Substitutions in an antibody Fv against a KTSC domain-containing protein

Target, a KTSC domain-containing protein from Bacteroidota: MQRIPLSSSRLASAGYDPATKTMEVEMHEGVIQYFDVPEEEFRKFLNAPSQGKHFYYYIEHNYECRKLEMA

Starting Fv, numbered sequentially along each chain: VH: QVQLVESGPALVKPTQTLTLTCSFSGFSLDDVLILVSWIRQPPGKALEWLALINYNDRKLYSSSLKTRLTISKDTSKSQVVLTMTNMDPVDTATYYCARLTLDEEHMVGKTDLWGRGTLVTVSS VL: QPVLTQPPSASGTPGQRVTISCSGSSSNIGFTSVSWYQQVPGTAPKLLIYGNNLRASGVPDRFSGSKSATSASLAISGLQSEDEADYYCAASDLSTSLQRVFGGGTKLTVL

Predicted complex (target, then binder):
């Protein structure tokens, strides 16, 4: 999944796959996948005045997720 | 006055379905900063998180109990309902509903309000 | 089996400082913030600490929290008899979709 760099202190990058409705966020400790995320939610996130706050309010606690097991 | 109150107490037989209602006042689930969760505590044992529901009807469940749990809300009645199927004696516990508040200043969630709890006993 | 490990008991005398440890992993304490709850027997839990070290409203400043790597600590200074209770740590866990996980609890006895 391609990820777009962000200027947030918490989130280094984020990406979205509309075919699987999967959002990925890169944090300092690794990459987290969020499942069943509507594409409209991801667009709102990208366009938010603060992507870190938008993530905290609307995404972080509201969707099933897993940590990607990568190097 | 800000509070949550669980229905019950309840006595159920093995295999029966438990339904618990959390009635709350002083806040609304239409608030993006507010979630309601259910947590249980078997006698003399640790707390165990069960489920939560948010303003937008998004629901999360304990991974180990997810096939047995259903959470729903009625915002107009200020109620959240938990249903747990196929009850077993090991499910005997005090069940709490609780408020998770998303703190804006520190951007950290806090479970800052608990109901008094309701005892659910599962016995033959 | 609790995901977070706490000592099952702790004790102190009035006026002393007591610490209660909470051991986790990189998937919980190492990634997310820690909360602490006080539970007087027969009552609901009460939030003491959230965000690792932030006191909840109405909590005396003799309660403090800290976190280092994958471990957390609750400190109670100036121990008082009403502090006798069970204490639980909690965090969200990445292996379970940020599901809230709790420690096994520590029974604090004030001697």
């Amino acid at each position: 999944m391609q990820r777009i760099p962000l200027s947030s202190s918490r989130l280094a990058s984020a990406g979205y796959d509309p075919a699987t409705k999967t959002m990925e966020v890169e944090m300092h400790e690794g990459v987290i996948q969020y499942f069943d995320v509507p594409e409209e939610e991801f667009r709102k996130f990208l366009n938010a005045p603060s992507q870190g706050k938008h993530f905290y309010y609307y995404i972080e606690h509201n969707y099933e997720c897993r940590k990607l097991e990568m190097a | 006055q800000v509070q949550l109150v669980e229905s019950g107490p309840a006595l159920v037989k093995p295999t029966q379905t438990l339904t618990l209602t959390c009635s709350f006042s002083g806040f609304s689930l239409d608030d993006v900063l507010i979630l309601v969760s259910w947590i249980r505590q078997p006698p003399g044992k640790a707390l165990e998180w069960l489920a939560l529901i948010n303003y937008n009807d998004r629901k999360l469940y304990s991974s180990s109990l997810k096939t047995r749990l259903t959470i729903s809300k009625d915002t107009s009645k200020s109620q959240v309902v938990l249903t747990m199927t196929n009850m077993d004696p090991v499910d005997t516990a005090t069940y709490y509903c609780a408020r998770l508040t998303l703190d804006e200043e520190h951007m950290v969630g806090k479970t800052d309000l608990w109901g008094r709890g309701t005892l659910v006993t599962v016995s033959s | 089996q609790p995901v977070l490990t706490q000592p099952p008991s702790a004790s102190g005398t009035p006026g002393q400082r007591v610490t209660i440890s909470c051991s986790g992993s990189s998937s919980n304490i190492g990634f997310t913030s820690v909360s602490w709850y006080q539970q007087v027997p027969g009552t609901a839990p009460k939030l003491l600490i959230y965000g690792n070290n932030l006191r909840a409203s109405g909590v005396p400043d003799r309660f403090s929290g800290s976190k280092s790597a994958t471990s957390a600590s609750l400190a109670i200074s100036g121990l008082q008899s009403e502090d006798e209770a069970d204490y639980y740590c909690a965090a969200s866990d990445l292996s379970t979709s940020l599901q809230r996980v709790f420690g096994g609890g520590t029974k604090l006895t004030v001697l």

Nothing here has been measured: all structures and effects on binding are computed predictions.

Variant 1. The substitution is D to L at VH position 103, in CDR-H3, where the aspartate hydrogen bonds through its backbone to target Y56. The Fv with leucine is predicted to be a stronger binder than the starting design, and becomes the parent sequence. The backbone bond persists, and VH M107 picks up target R10. VH V32 loses target Y58, VH L60 loses target E64, and VH G109 loses its bond to target Y56. Leucine makes no new contact itself, so the gain has no clear structural explanation.

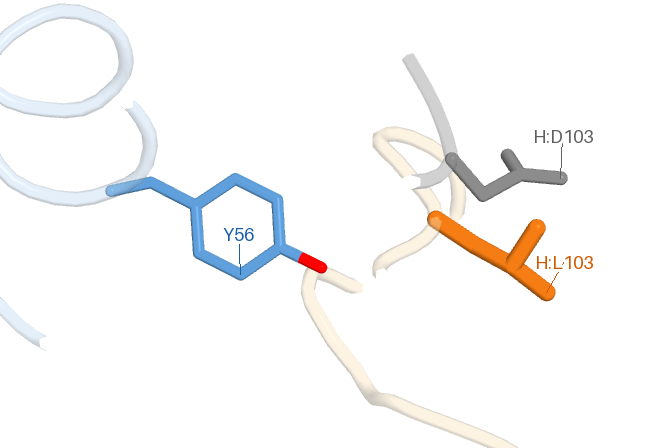
D to L at VH position 103 beside target Y56, with the old side chain in gray, the new one in orange and target residues in blue. Only one of the repeated predictions is pictured each time, with dashes for its possible hydrogen bonds; the description keeps to bonds found in a majority of the models.

Variant 2. R to S at VH position 58 changes a CDR-H2 residue that rests against N62, in a target loop. If serine is introduced, binding is expected to weaken sharply, and the parent sequence is kept. No reliable placement of the Fv emerges. Serine is probably too short to cover the surface that arginine reaches.

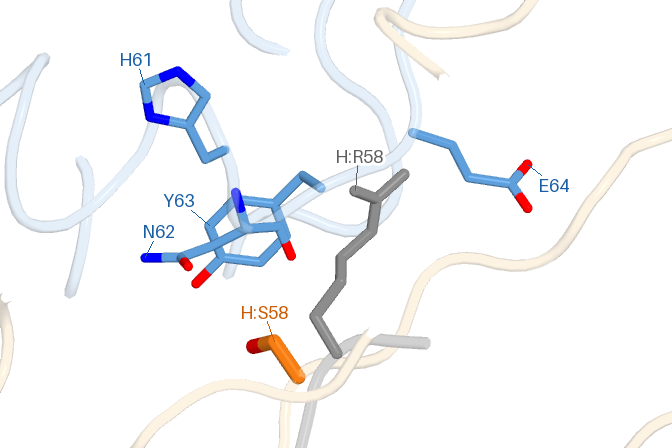
R to S at VH position 58, with target H61, N62, Y63 and E64.

Variant 3. R to L at VH position 58 replaces the same neighbor of target N62. This substitution leaves predicted affinity about level and is not carried forward. Leucine lies against target N62 and Y63. VH L60 regains target E64, and VL S26 and S27 bond to target K67 and E69, respectively, while VH L102 loses target Y56 and VL S97 loses its bond to target C65. The positive charge appears dispensable, with leucine perhaps standing in for arginine's hydrocarbon stem.

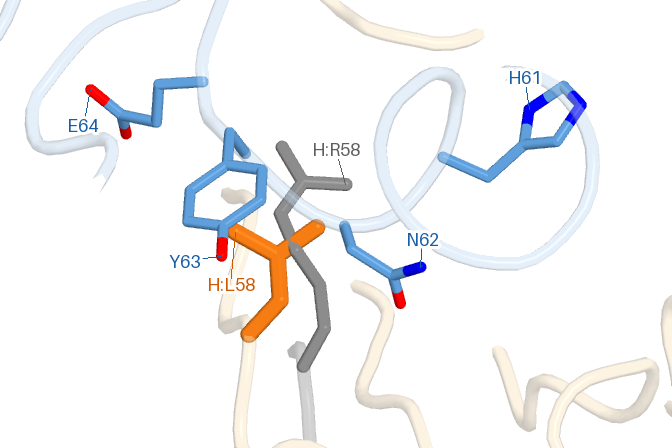
R to L at VH position 58, with target H61, N62, Y63 and E64.

Variant 4. R to N at VH position 58 puts an amide in place of the arginine touching target N62. Asparagine may render the Fv far less potent at binding, according to the prediction, so the parent sequence stays. The complex has no dependable geometry. Since asparagine is close to leucine in size, the position seems to need nonpolar surface as well as reach.

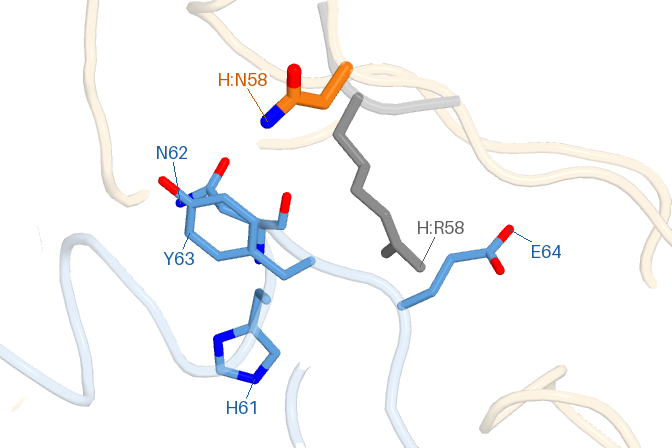
R to N at VH position 58, overlaid on the parent structure, with target H61, N62, Y63 and E64.

Variant 5. R to G at VH position 58 removes the side chain that meets target N62. The Fv with glycine is predicted to be a much weaker binder than the parent sequence and is dropped. Its position on the target is uncertain. Glycine offers no side-chain packing and may also loosen CDR-H2, consistent with a need for nonpolar bulk here.

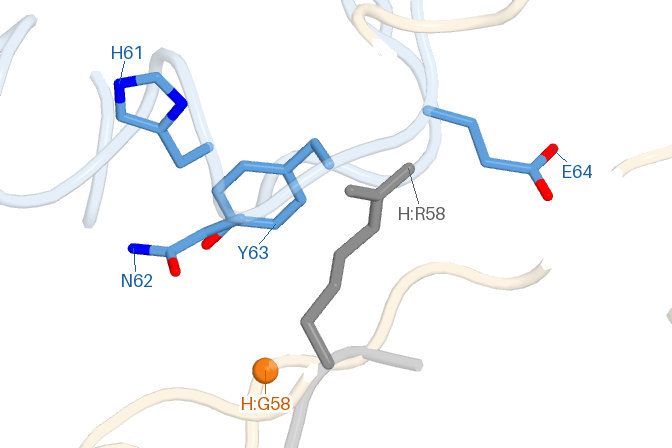
R to G at VH position 58, with target H61, N62, Y63 and E64.

Variant 6. Y to F at VH position 55 takes the hydroxyl off a CDR-H2 ring that only grazes target Y57, Y58 and N62. With phenylalanine introduced, binding is expected to weaken, and tyrosine is retained. The variant does not settle into a trustworthy binding mode. The hydroxyl may support the loop or suit a partly exposed site, but the parent's light contacts do not explain the loss.

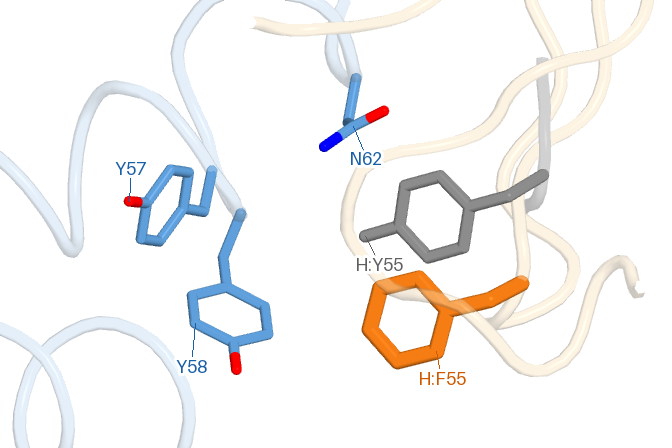
Y to F at VH position 55, with target Y57, Y58 and N62.

Variant 7. Q to R at VL position 99 alters a CDR-L3 residue with no lasting target contact. The substitution boosts predicted affinity, and this variant becomes the parent sequence. Arginine makes no consistent contact either. Elsewhere, VH V32 regains target Y58, VH L60 regains target E64, and the VL S26 backbone bonds to target K67. The contacts of VH R58 with target N62 and VH M107 with target R10 go, as does the bond from VL S97 to target C65. The benefit is presumably indirect, perhaps through the shape of CDR-L3.

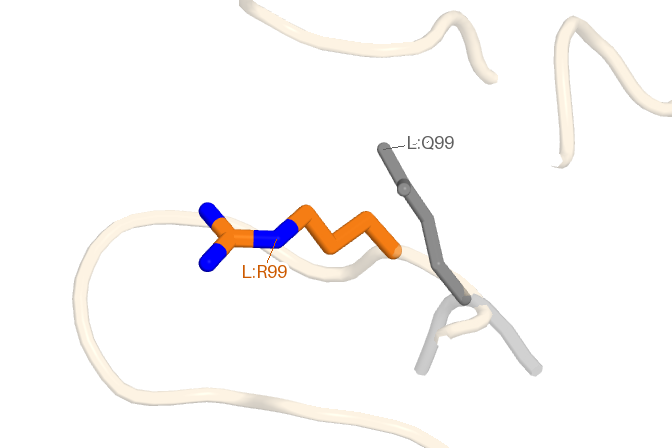
Q to R at VL position 99, with no target residue near enough to be drawn.

Variant 8. L to D at VL position 94 changes a CDR-L3 residue that lies along the target strand at C65, R66 and K67, with a backbone-to-backbone hydrogen bond to K67. Aspartate is predicted to render the Fv less potent at binding, and the parent sequence is kept. The Fv shifts, and D94 only brushes the strand. VH V32, L60 and M107 lose target Y58, E64 and K53, respectively. VH R58 and M107 regain target N62 and R10, and VL F31 reaches target C65. Although target R66 and K67 are basic, no salt bridge appears, suggesting that their nonpolar stems and the strand backbone matter more here than charge.

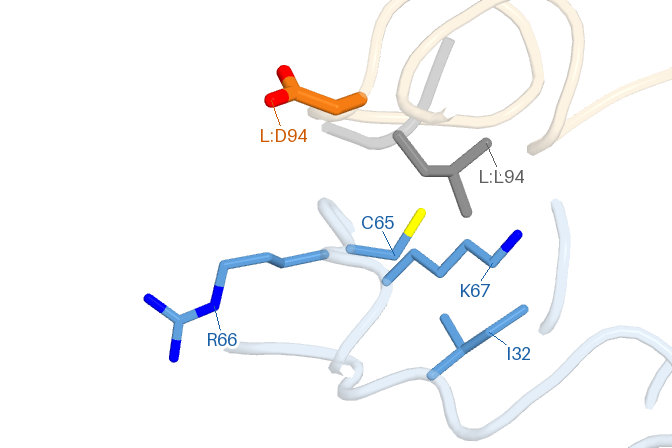
L to D at VL position 94, with target I32, C65, R66 and K67.

Variant 9. L to I at VH position 102 changes a CDR-H3 side chain nestled against target Y56 and H61. The Fv with isoleucine is predicted to be a far weaker binder than the parent sequence and is set aside. No convincing complex is obtained. The two residues are isomers, so shape is the likely cause: branching next to the backbone could spoil the fit against the rings or strain the loop.

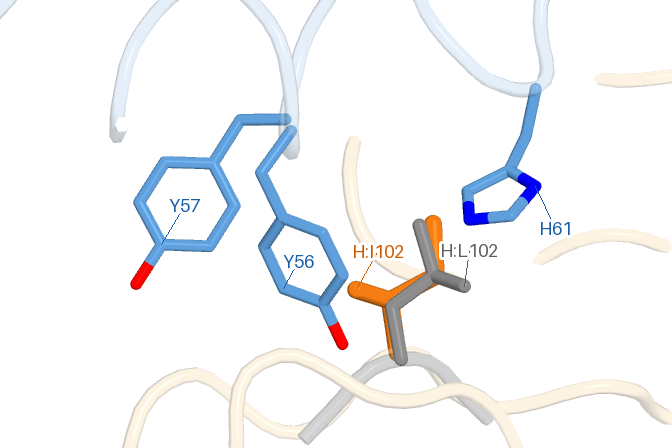
L to I at VH position 102, with target Y56, Y57 and H61.

Variant 10. L to F at VH position 100 enlarges a CDR-H3 residue that has no persistent contact with the target. If phenylalanine is introduced, binding is expected to improve, and this variant becomes the parent sequence. F100 now presses against target H61, with no other contact changes. The larger, flat ring probably spans a gap that leucine leaves open.

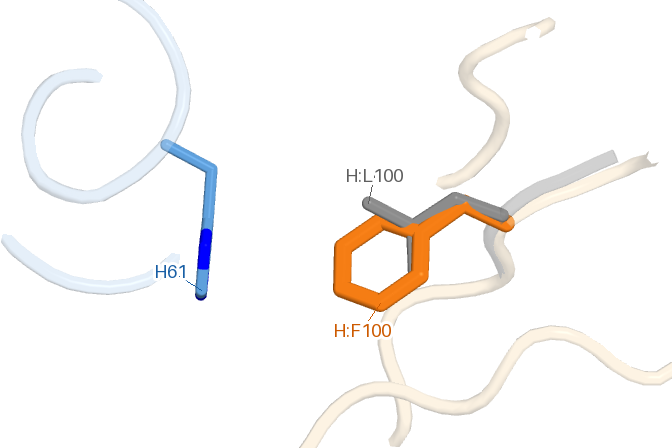
L to F at VH position 100, with target H61.

Variant 11. L to D at VH position 103 restores the starting residue, replacing a leucine whose backbone bonds to target Y56. The substitution raises predicted affinity and is carried into the parent sequence. The backbone bond is unchanged, and the contacts offer no explanation. The opposite exchange was favored in variant 1, so the preference may depend on VL R99 and VH F100, acquired since, or reflect variability in the predictions.

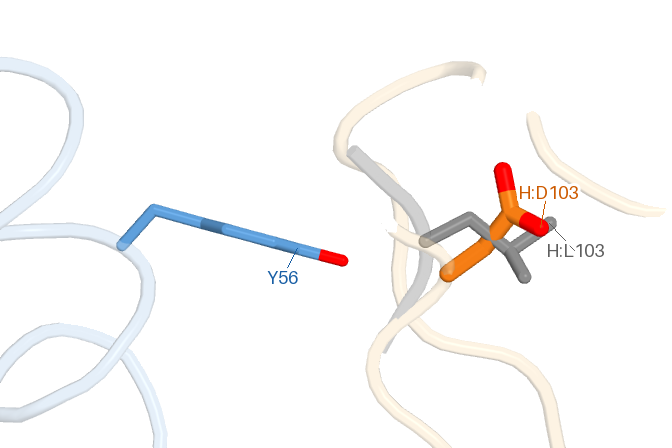
L to D at VH position 103, with target Y56.

Variant 12. M to L at VH position 107 shortens a CDR-H3 side chain lying across K53, Y56 and Y57 of a target helix. Leucine is predicted to leave the Fv about equally potent at binding, and methionine stays. L107 touches only target Y56, and VH E104 loses its hydrogen bond to target Y57. Covering Y56 may be the main role of this position.

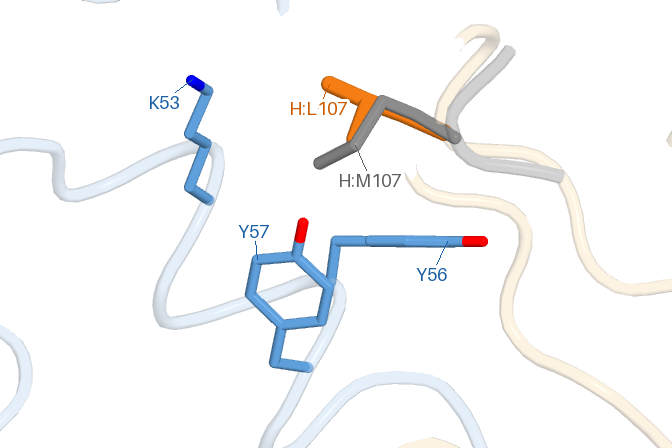
M to L at VH position 107, with target K53, Y56 and Y57.

Variant 13. N to D at VL position 53 adds a negative charge in CDR-L2, where the asparagine has no regular target contact. The Fv with aspartate is predicted to be comparable to the parent sequence, which is retained. Aspartate also fails to engage the target, so the charge is probably too remote to matter.

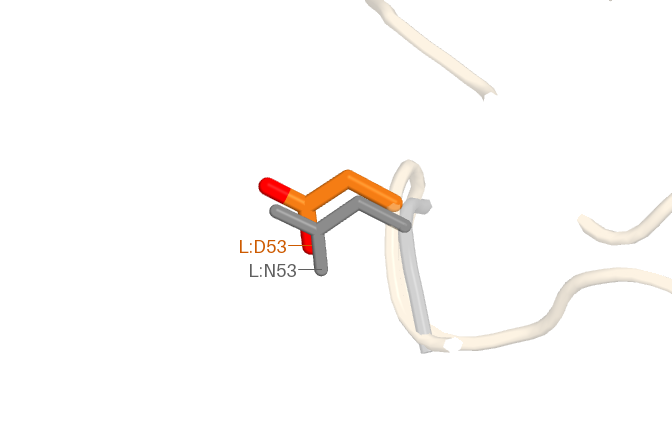
N to D at VL position 53, with no target residue near enough to be drawn.

Variant 14. L to I at VH position 33 changes a CDR-H1 residue that leans on target Y57. With isoleucine introduced, binding is expected to stay about the same, and the parent sequence is unchanged. Isoleucine keeps the Y57 contact. This site apparently accepts either branching pattern, unlike VH position 102.

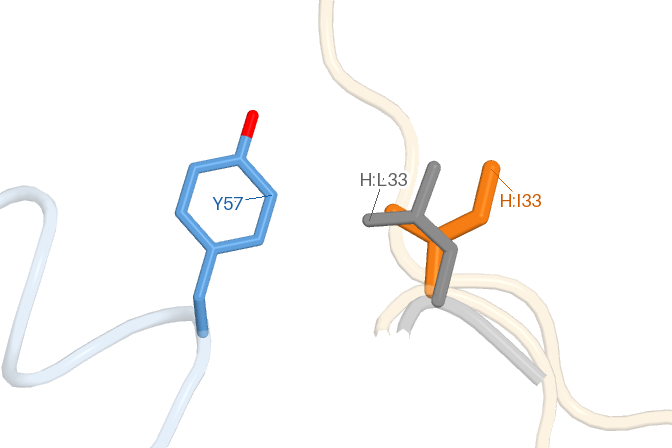
L to I at VH position 33, with target Y57.

Variant 15. G to R at VL position 30 adds a long, basic side chain in CDR-L1, where glycine just skims target E29. The substitution spares predicted affinity but is not adopted. Arginine also only skims E29 and forms no salt bridge, perhaps because it remains mostly in solvent.

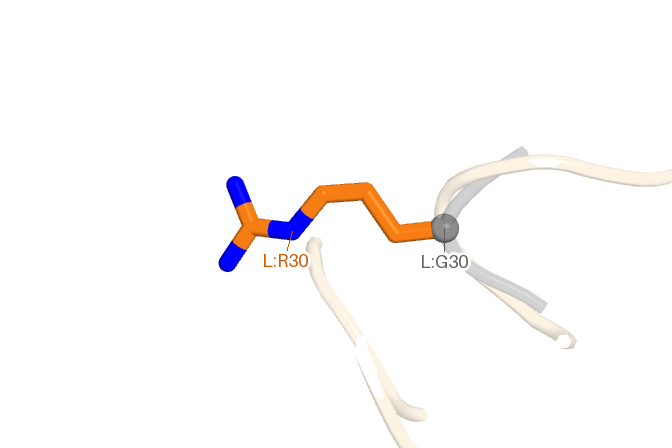
G to R at VL position 30, with no target residue near enough to be drawn.

The best design is variant 11, which differs from the start by L to F at VH position 100 and Q to R at VL position 99. It is predicted to bind far better than the starting Fv, with a confidently modelled interface.

Final sequence: VH: QVQLVESGPALVKPTQTLTLTCSFSGFSLDDVLILVSWIRQPPGKALEWLALINYNDRKLYSSSLKTRLTISKDTSKSQVVLTMTNMDPVDTATYYCARFTLDEEHMVGKTDLWGRGTLVTVSS VL: QPVLTQPPSASGTPGQRVTISCSGSSSNIGFTSVSWYQQVPGTAPKLLIYGNNLRASGVPDRFSGSKSATSASLAISGLQSEDEADYYCAASDLSTSLRRVFGGGTKLTVL

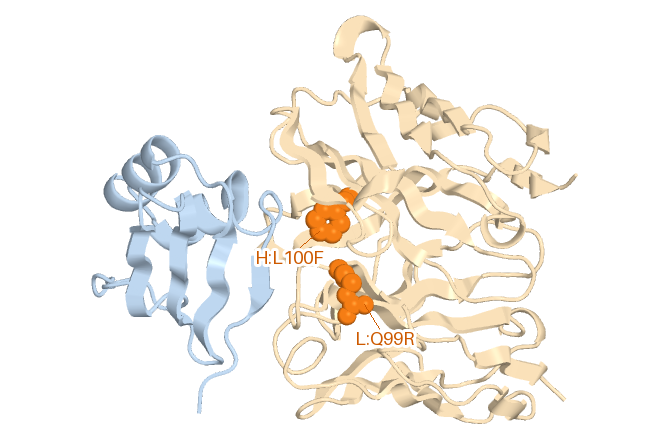
The final complex, with the target in pale blue, the Fv in pale orange and side chains that differ from the start as orange spheres.

The predictions favor a binder that covers the target's helical Y56, Y57 and Y58 and neighboring H61 with nonpolar side chains. That means phenylalanine at VH position 100 and specifically leucine at 102, with more freedom at VH positions 33 (leucine or isoleucine) and 107 (methionine or leucine). The backbones of VH D103 and V108 bond to target Y56, and aspartate is preferred at 103 in the final context. Beside target Y58, N62 and Y63, the favored residues are tyrosine at VH position 55 and arginine or leucine at 58.

Along the target strand from C65 to K67, the modelled interface relies on packing and backbone hydrogen bonds from VL L94 and L98, with VL F31 against target I32 and K67. Arginine is favored at VL position 99, apparently indirectly. The predictions argue against small or short polar residues at VH position 58, removal of the VH Y55 hydroxyl, isoleucine at VH position 102 and aspartate at VL position 94. The charges tried at VL positions 30 and 53 bring no predicted benefit.